Nanobody substitutions against a Chloropicon LYR domain protein

The target is the Complex 1 LYR protein domain-containing protein from Chloropicon: MASSTQVGHLFRQYMRAAQKFPDVNVREFLKRRGREEFRKHANETDGTKLKKIITEGEKSIAMIERTSLVYGIYAPKHPSVLMK

The starting nanobody, numbered sequentially along its chain rather than by an antibody scheme: QVQLQESGGGLVQPGGSLRLSCAASGSISTILRSGWYRQVPGKERELVATILFFDYATFADSARGRFTISRGNAKNTVYLQMNNLKPEDTAVYYCWSIFRGPSTPPTWGQGTQVTVSS

Computed backbone of the complex, before any changes:
């Protein structure tokens, strides 16, 4: 079911999502995190653990993509009367 | 649709600590970004701290090293831990969150007073 090939594909998807993030500092943080997480799981062979890695990775990618869409548009600078 | 409620403010001596909480309730969708602003009367509001996915946090220079920001286990609550408080930290502290949605502006809390005084 879950496999190391799927984890490699997931990592590539993650890195593509990270690269699209509009803030350079967040992009570099995401890339570092991605490399660390991939390295941790590169040799995992347990199917139950692999399934969890895939599921959590998919949730992470979705969160990065959703946040990218709003980050540049709704970056609050002043919450005052202008944001009513 | 969604309400934010701050708590944890109060009077504290210089050098003391406070932990502010910001709880979300109502029709809660995914929180994409959260943070804290503060306002001293007569001055513009200052962004104090932000938090994103994976607990990626940023801080104003005046807060760096003294404050931390985190989310609760349920992820509907955001905390601001303020250590080594100074009189200049006296302000009304507002939490804000941006939720998933095509045109969702930030949601703001009502604010909580922090007073740092001898």
């Amino acid at each position: 079911m879950a496999s190391s090939t799927q984890v490699g594909h997931l990592f590539r998807q993650y890195m593509r999502a990270a690269q699209k993030f509009p803030d350079v500092n967040v992009r570099e943080f995401l890339k570092r995190r991605g490399r660390e997480e991939f390295r941790k799981h590169a040799n995992e062979t347990d199917g139950t653990k692999l399934k969890k890695i895939i599921t959590e990775g998919e949730k992470s990618i979705a969160m990065i993509e959703r946040t990218s869409l709003v980050y540049g548009i709704y970056a609050p600078k002043h919450p005052s009367v202008l944001m009513k | 649709q969604v309400q934010l409620q701050e708590s944890g403010g109060g009077l504290v001596q210089p050098g003391g600590s406070l932990r502010l909480s910001c709880a979300a309730s109502g029709s809660i969708s995914t929180i994409l970004r959260s943070g804290w602003y503060r306002q001293v009367p007569g001055k513009e509001r200052e962004l104090v701290a932000t938090i994103l996915f994976f607990d990626y946090a940023t801080f104003a220079d005046s807060a760096r090293g003294r404050f931390t920001i985190s989310r609760g286990n349920a992820k509907n609550t955001v905390y601001l831990q303020m250590n080594n408080l100074k009189p200049e930290d006296t302000a009304v502290y507002y939490c804000w969150s941006i939720f998933r949605g095509p045109s969702t502006p930030p949601t703001w809390g009502q604010g909580t007073q922090v007073t740092v005084s001898s």

All structures and binding outcomes here are computed predictions, not measurements.

What do the binder substitutions I31M, Y56F, R100S and S103G do to binding? They are predicted to impair it severely against the starting design, which is the baseline. There, the binder's Y56 in CDR2 rests on the target's V26 and F29, and R100 in CDR3 lies against the target's like-charged R66, while I31 and S103 make little or no contact. The mutant has no reliable pose, and no single substitution can be blamed.

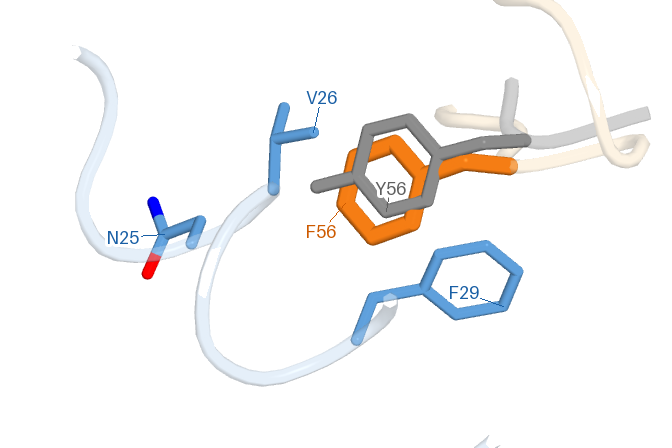
Y56F near target N25, V26 and F29, with the old side chain in gray, the new one in orange and target residues in blue. Dashes in these pictures mark polar contacts in a single prediction; the text counts only contacts that most of the models share.

Is the mutant with F54A, Y56F, G101N and T104S an improvement over the baseline? No, it is predicted to be a large step backward, with no dependable pose. The binder's F54 in CDR2 had covered the target's F29, L30, R33, S60 and I64, a surface alanine is probably too small to fill. Y56 also loses its hydroxyl, while the two CDR3 positions had no stable contacts to lose.

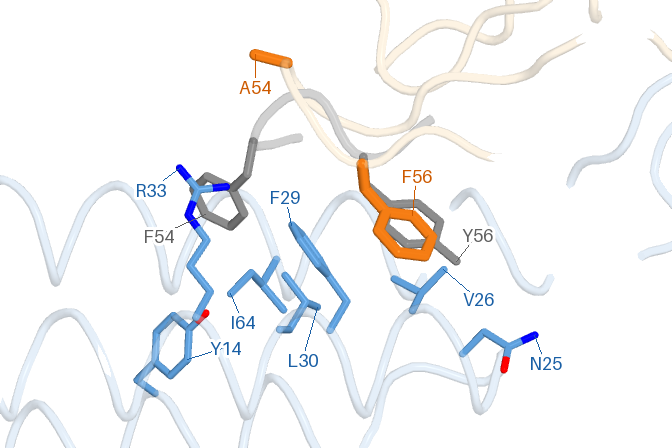
F54A and Y56F with target residues including V26, F29, L30, R33 and I64.

How do L32I, R33A, A57T and R100A affect recognition of the target? Predicted recognition suffers. The binder shifts, and its residue 32 in CDR1 moves from the target's R66 and V70 to M63. Its R33 had leaned on the target's Y71, but alanine only grazes T67, and position 57 stays out of contact. A100 removes the like charge beside the target's R66, yet lost packing may outweigh that relief.

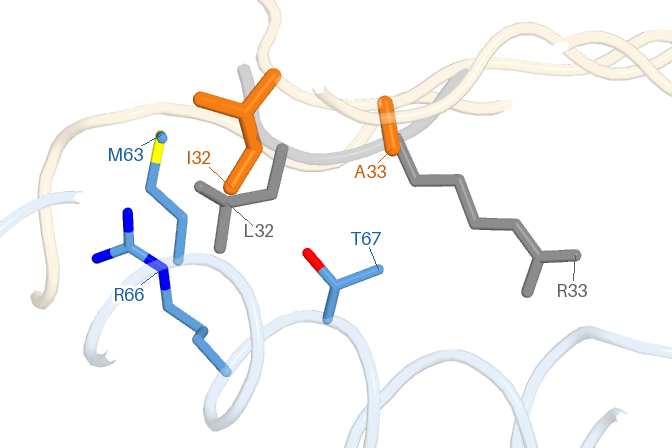
L32I and R33A near target M63, R66 and T67, with the old binder laid onto the new pose.

What happens to binding with R33E, L52F, I98F and R100S? The model says it weakens. The binder's E33 hydrogen-bonds to the backbone of the target's Y71, and F52 adds the target's F21 and T67 to its partners. As the pose shifts, though, residue 98 leaves the target's Y74 for R66 and V70, S100 hardly reaches R66, and the binder's L32 loses V70. These mixed changes do not clearly explain the decline.

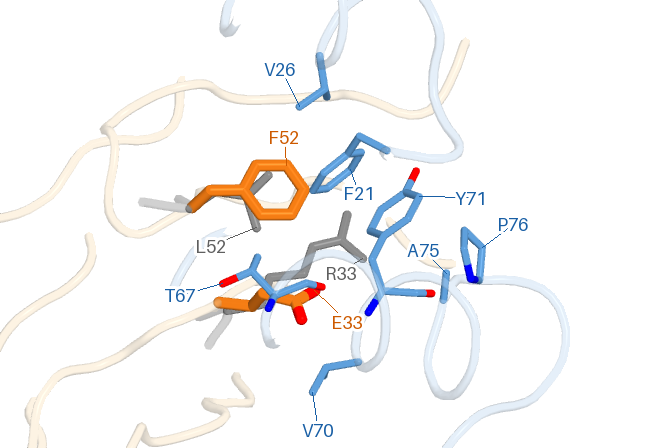
L52F and R33E with target residues including F21, V26, T67, V70 and Y71.

Does Y56L alone improve on the baseline? No, it is a large predicted setback, and the model cannot place the binder with confidence. Leucine is hydrophobic but shorter than tyrosine, with neither ring nor hydroxyl. The target's V26 and F29 appear to need more than a greasy neighbor, perhaps a flat aromatic face.

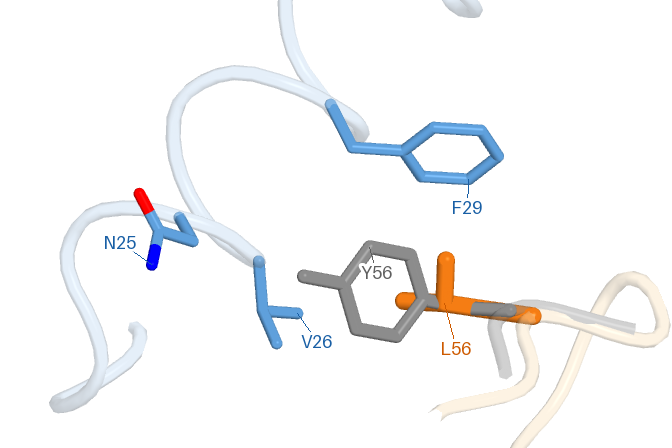
Y56L beside target N25, V26 and F29.

What is the effect of I31M, P102S and P105E on recognition? It is expected to suffer. All three binder positions are peripheral: residues 31 and 105 lose faint contacts with the target's M63 and Y74, respectively, and S102 just brushes R66. The pose shifts, with the binder's F54 taking over the target's F21 and V26 from F53. Removing two prolines may loosen CDR3, but the contacts give no clear cause.

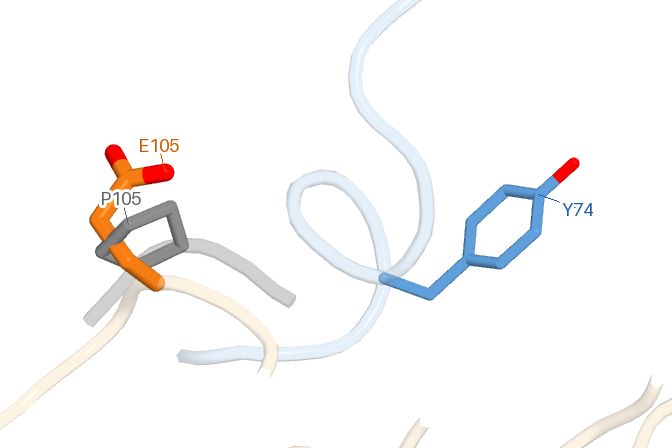
P105E near target Y74.

And binding with I31A, R33M, F53H and R100N? It is predicted to improve, and all four substitutions enter the new baseline. The binder's M33 lies on the target's Y74 and A75, where arginine had touched Y71. N100 replaces the like-charge pairing with a backbone hydrogen bond to the target's R66, and A31 makes no lasting contact. H53 keeps only the target's M63 from phenylalanine's broad footprint, but in the shifted pose the binder's L52 picks up F21 and T67. Shedding two positive charges may help, though the credit belongs to the set.

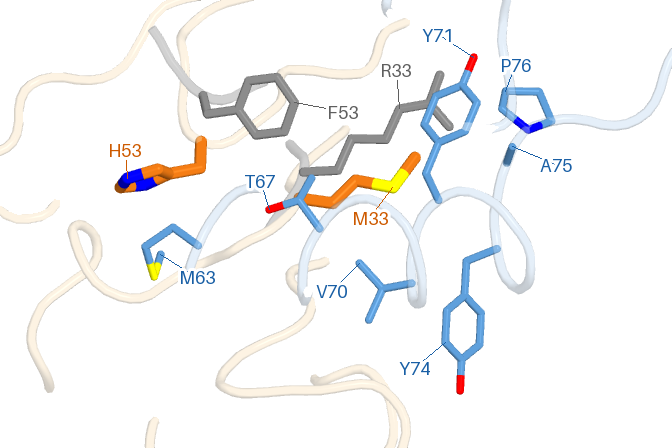
F53H and R33M with target residues including M63, Y71, Y74 and A75.

Is the mutant with N100D, T104P and P105E better than this baseline? Yes, it is a predicted improvement, and all three CDR3 substitutions are carried forward. The binder's D100 forms a salt bridge with the target's R66, supplying the opposite charge. P104 sits on the target's V70 and makes a backbone hydrogen bond to Y74, which E105 only skims. The pose adjusts, bringing the binder's R45 and W96 onto M83 and L82 near the target's C-terminus. The salt bridge is a plausible contributor, but is not tested alone.

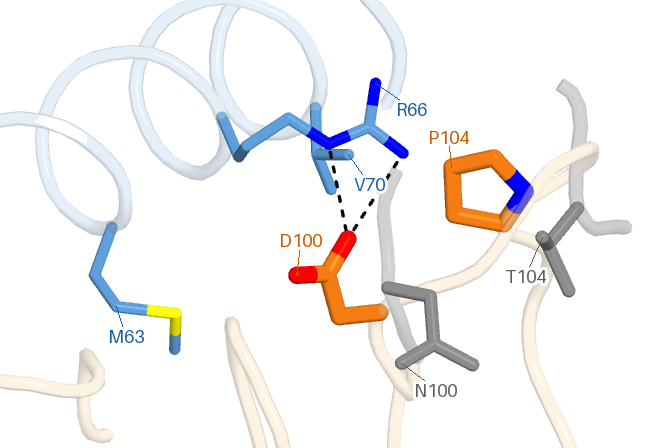
N100D and T104P near target M63, R66 and V70.

How does H53S change recognition? Predicted recognition improves, and this mutant becomes the baseline. Serine in CDR2 keeps histidine's contact with the target's M63 and adds a hydrogen bond to T67, while the binder's framework Y37 gains contact with the target's K84. As the only substitution, it earns the credit. A small hydroxyl-bearing side chain seems to fit well beside the threonine in this pose.

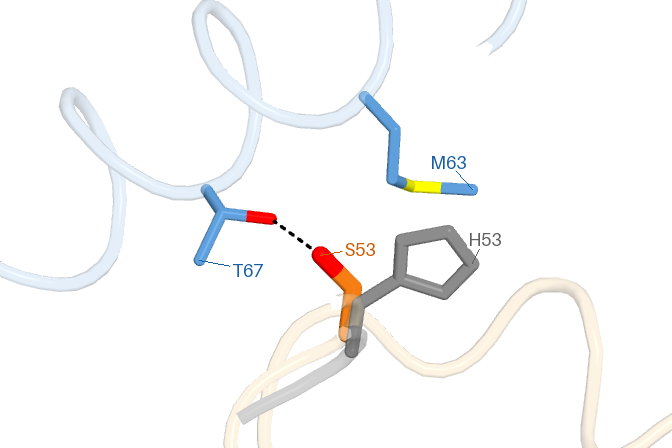
H53S beside target M63 and T67.

What do L32Y, L52T and Y56N do to binding? They impair it sharply in the prediction, leaving no trustworthy pose. In the baseline, the binder's L32 lies on the target's R66, T67 and V70, L52 on F21, V26, T67 and Y71, and Y56 on N25, V26 and F29. Tyrosine may crowd the first site, while threonine and asparagine offer less hydrophobic surface at the other two.

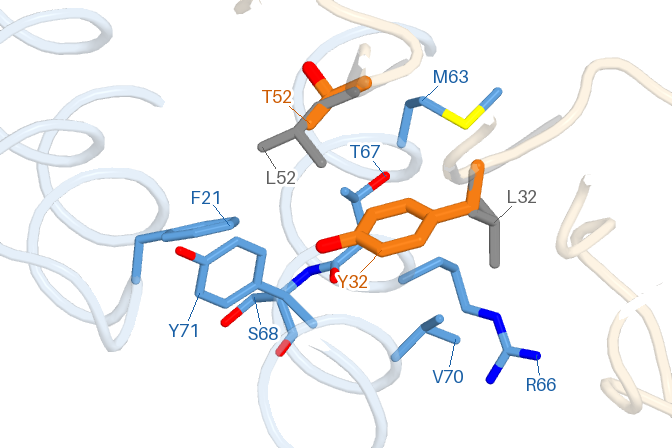
L32Y and L52T laid onto the earlier design's pose, with target residues including F21, R66, T67, V70 and Y71.

Does the mutant with L32E, I98Y and G101Q beat the baseline? No, it is predicted to fall far behind. The binder's E32 gains a salt bridge to the target's R66 but gives up leucine's packing. Y98 keeps the target's V70 and loses Y74, and Q101 lacks glycine's backbone hydrogen bond to R66. In the shifted pose, the binder's Y37 also leaves the target's M83 and K84. One new ion pair apparently cannot cover these losses.

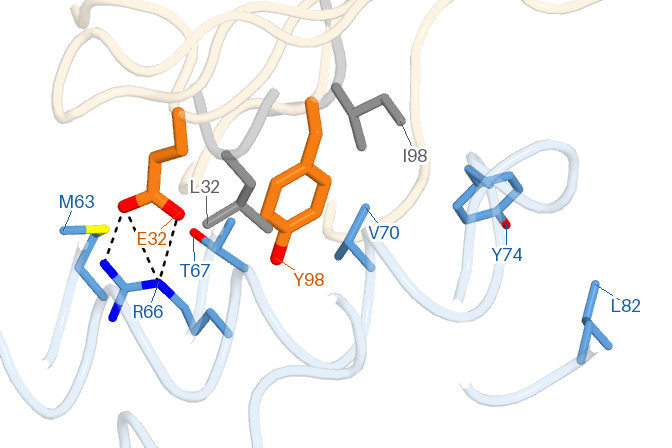
L32E and I98Y with target residues including R66, T67, V70 and Y74.

How well is the target recognized with L32P, Y56D and I98V? Much less well, by prediction, and no convincing pose emerges. Proline may distort CDR1 where leucine met the target's helix, aspartate brings a charge to the target's nonpolar V26 and F29, and valine shortens the side chain facing V70 and Y74. Any of these could contribute.

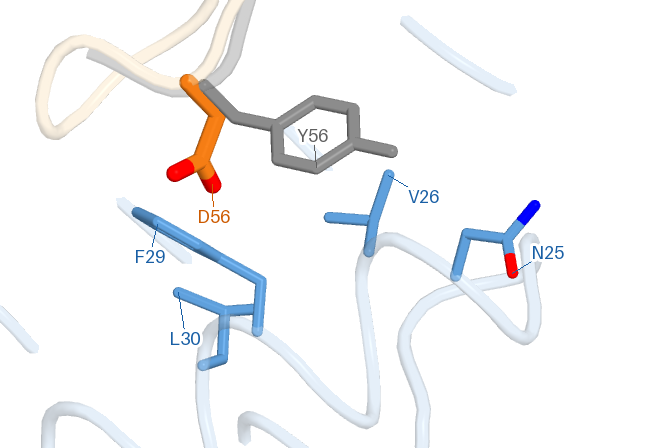
Y56D laid onto the earlier design's pose, near target N25, V26, F29 and L30.

What becomes of binding with L32V, S53Q and I98F? Computed binding drops steeply. The binder's V32 trades the target's T67 and V70 for M63. Q53 hydrogen-bonds to the backbone of the target's S60 and I64 instead of to T67, while F98 keeps isoleucine's partners. The pose shifts, and the binder's Y37 and R45 lose bonds to the target's tail, suggesting that changes in the loops can unseat distant framework contacts.

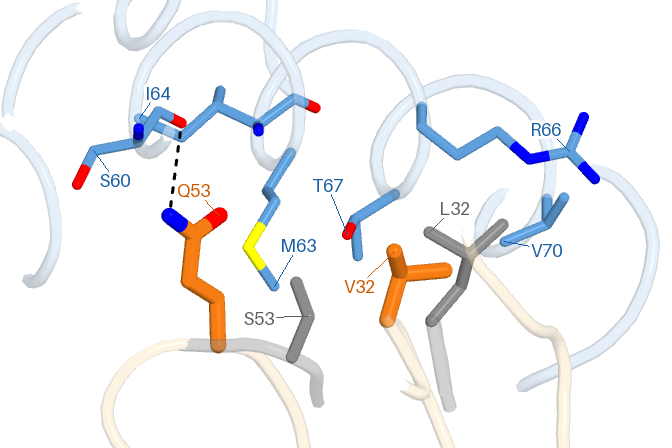
L32V and S53Q with target residues including S60, M63, I64, T67 and V70.

Is the mutant with L52I, Y56K and I98V a step forward? No, it is predicted to be a long step back. Each new side chain reaches less of the target: I52 loses F21, K56 keeps only F29, and V98 loses Y74. The binder's Y37 also slips from the target's tail. Shape seems to matter along with hydrophobicity, although these effects cannot be separated.

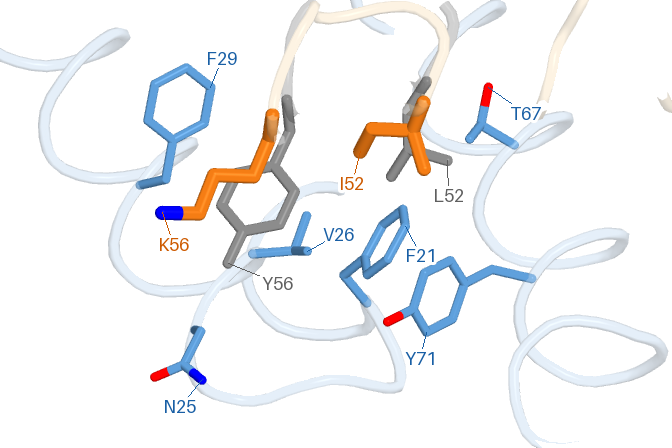
L52I and Y56K with target residues including F21, N25, V26 and F29.

What effect do M33E, F54D and I98F have on recognition? It deteriorates greatly in the model, and the binder adopts a different pose. Its E33 and D54 form salt bridges with the target's R66 and R33, respectively, and F98 moves from the target's Y74 toward R66. Gone are methionine's contacts with the target's V70 and Y71 and the broad hydrophobic footprint of the binder's F54. Pairing charges looks like a poor exchange for that packing.

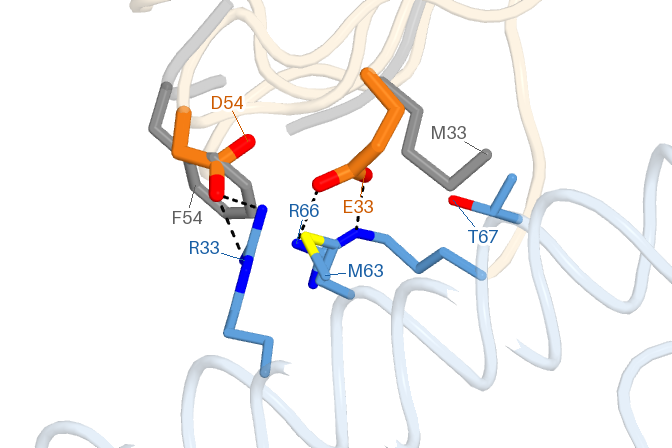
F54D and M33E near target R33, M63, R66 and T67, with the old binder laid onto the new pose.

And F54W, what does it do to binding? It is predicted to impair it heavily. The binder's F54 contacts the target's F21, V26, F29, L30, I64 and T67, with a backbone hydrogen bond to the target's R33. Tryptophan keeps most of these and adds M63, but loses V26 and the hydrogen bond. The binder's L32 and Y37 lose contacts too, so the larger ring probably keeps the surfaces from seating closely.

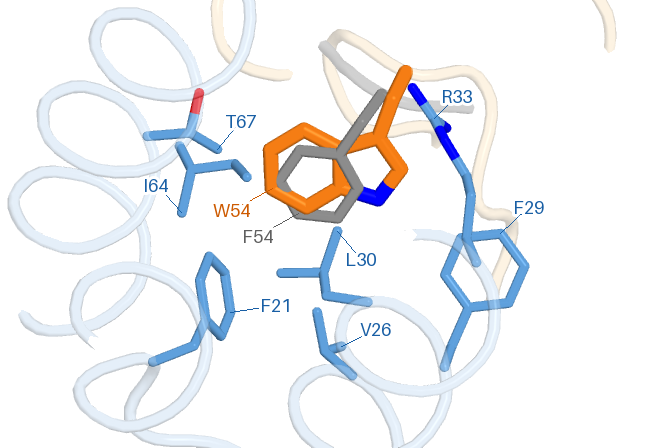
F54W among target F21, V26, F29, L30, R33, I64 and T67.

Do S29F, M33R and P102L improve on the baseline? No, they are a predicted step backward. The binder's F29 and L102 find no stable partner. Its restored R33 only brushes the target's Y71 and A75, whereas methionine rested on V70 and Y71. The pose shifts and the binder's Y37 loses the target's tail. This fits a preference for methionine over arginine here, without isolating it.

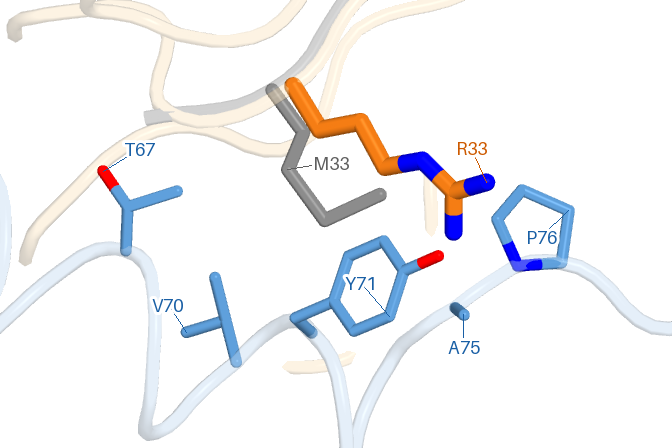
M33R with target residues including V70, Y71 and A75.

How does E105N affect recognition? Predicted recognition looks essentially the same, so the baseline keeps glutamate. Asparagine in CDR3 forms a hydrogen bond with the target's Y74, which glutamate scarcely touched. At the edge of an interface, such a bond may be worth little more than the bonds to water it replaces.

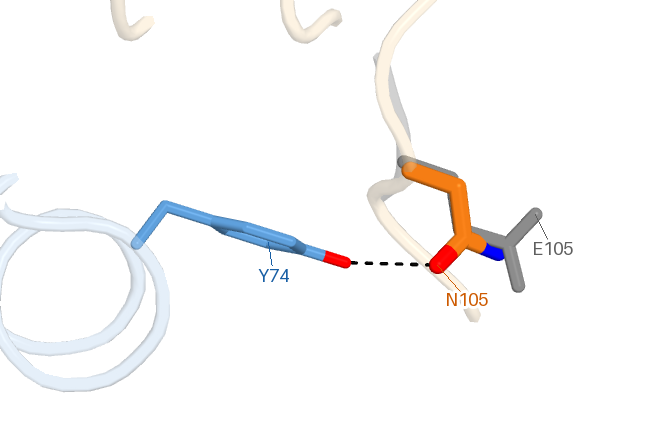
E105N beside target Y74.

What does F54N do to binding? It causes a large predicted loss, with no credible pose. Asparagine is small and polar, and probably cannot cover the nonpolar patch formed by the target's F21, V26, F29, L30 and I64. Together with the tryptophan result, this suggests that the site is selective for both size and hydrophobicity.

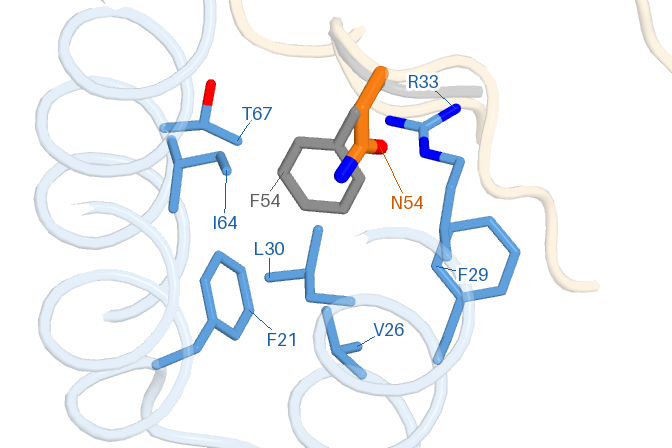
F54N laid onto the earlier design's pose, with target residues including F21, V26, F29, L30 and I64.

The best design overall carries I31A, R33M, F53S, R100D, T104P and P105E. It has a confidently modelled interface and is predicted to bind far better than the start.

Its sequence is: QVQLQESGGGLVQPGGSLRLSCAASGSISTALMSGWYRQVPGKERELVATILSFDYATFADSARGRFTISRGNAKNTVYLQMNNLKPEDTAVYYCWSIFDGPSPEPTWGQGTQVTVSS

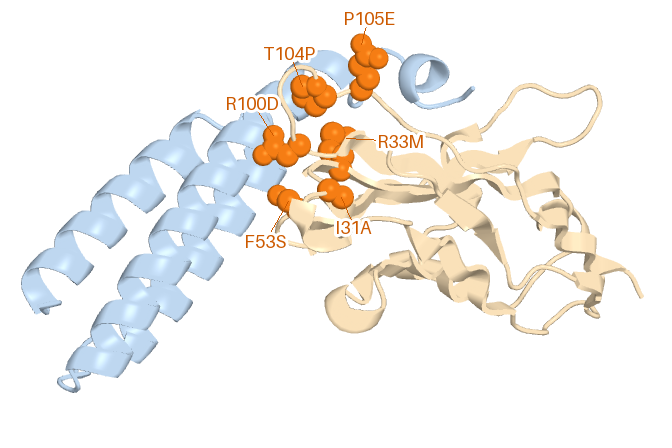
The whole final complex, with the target in pale blue, the binder in pale orange and side chains that differ from the start as orange spheres.

What does this target want from a binder? The predictions favor a closely fitted hydrophobic CDR2, with F54 on the target's F21, V26, F29, L30 and I64, Y56 on V26 and F29, and a small polar S53 bonding to T67. These three have the support of single substitutions. On evidence from grouped changes, they also favor the binder's L32, M33, L52, I98 and P104 along the target's helix from R66 to Y74, and D100 opposite R66, with G101 adding a backbone bond. The binder's Y37, R45, W96 and W108 hold the target's tail from L82 to K84, while position 105 accepts glutamate or asparagine.

The predictions argue against a larger or polar residue at binder position 54, replacing the tyrosine at 56, and trading hydrophobic packing for salt bridges. Less firmly, they disfavor arginine at binder positions 33 and 100, and loop changes that pull the framework off the target's tail.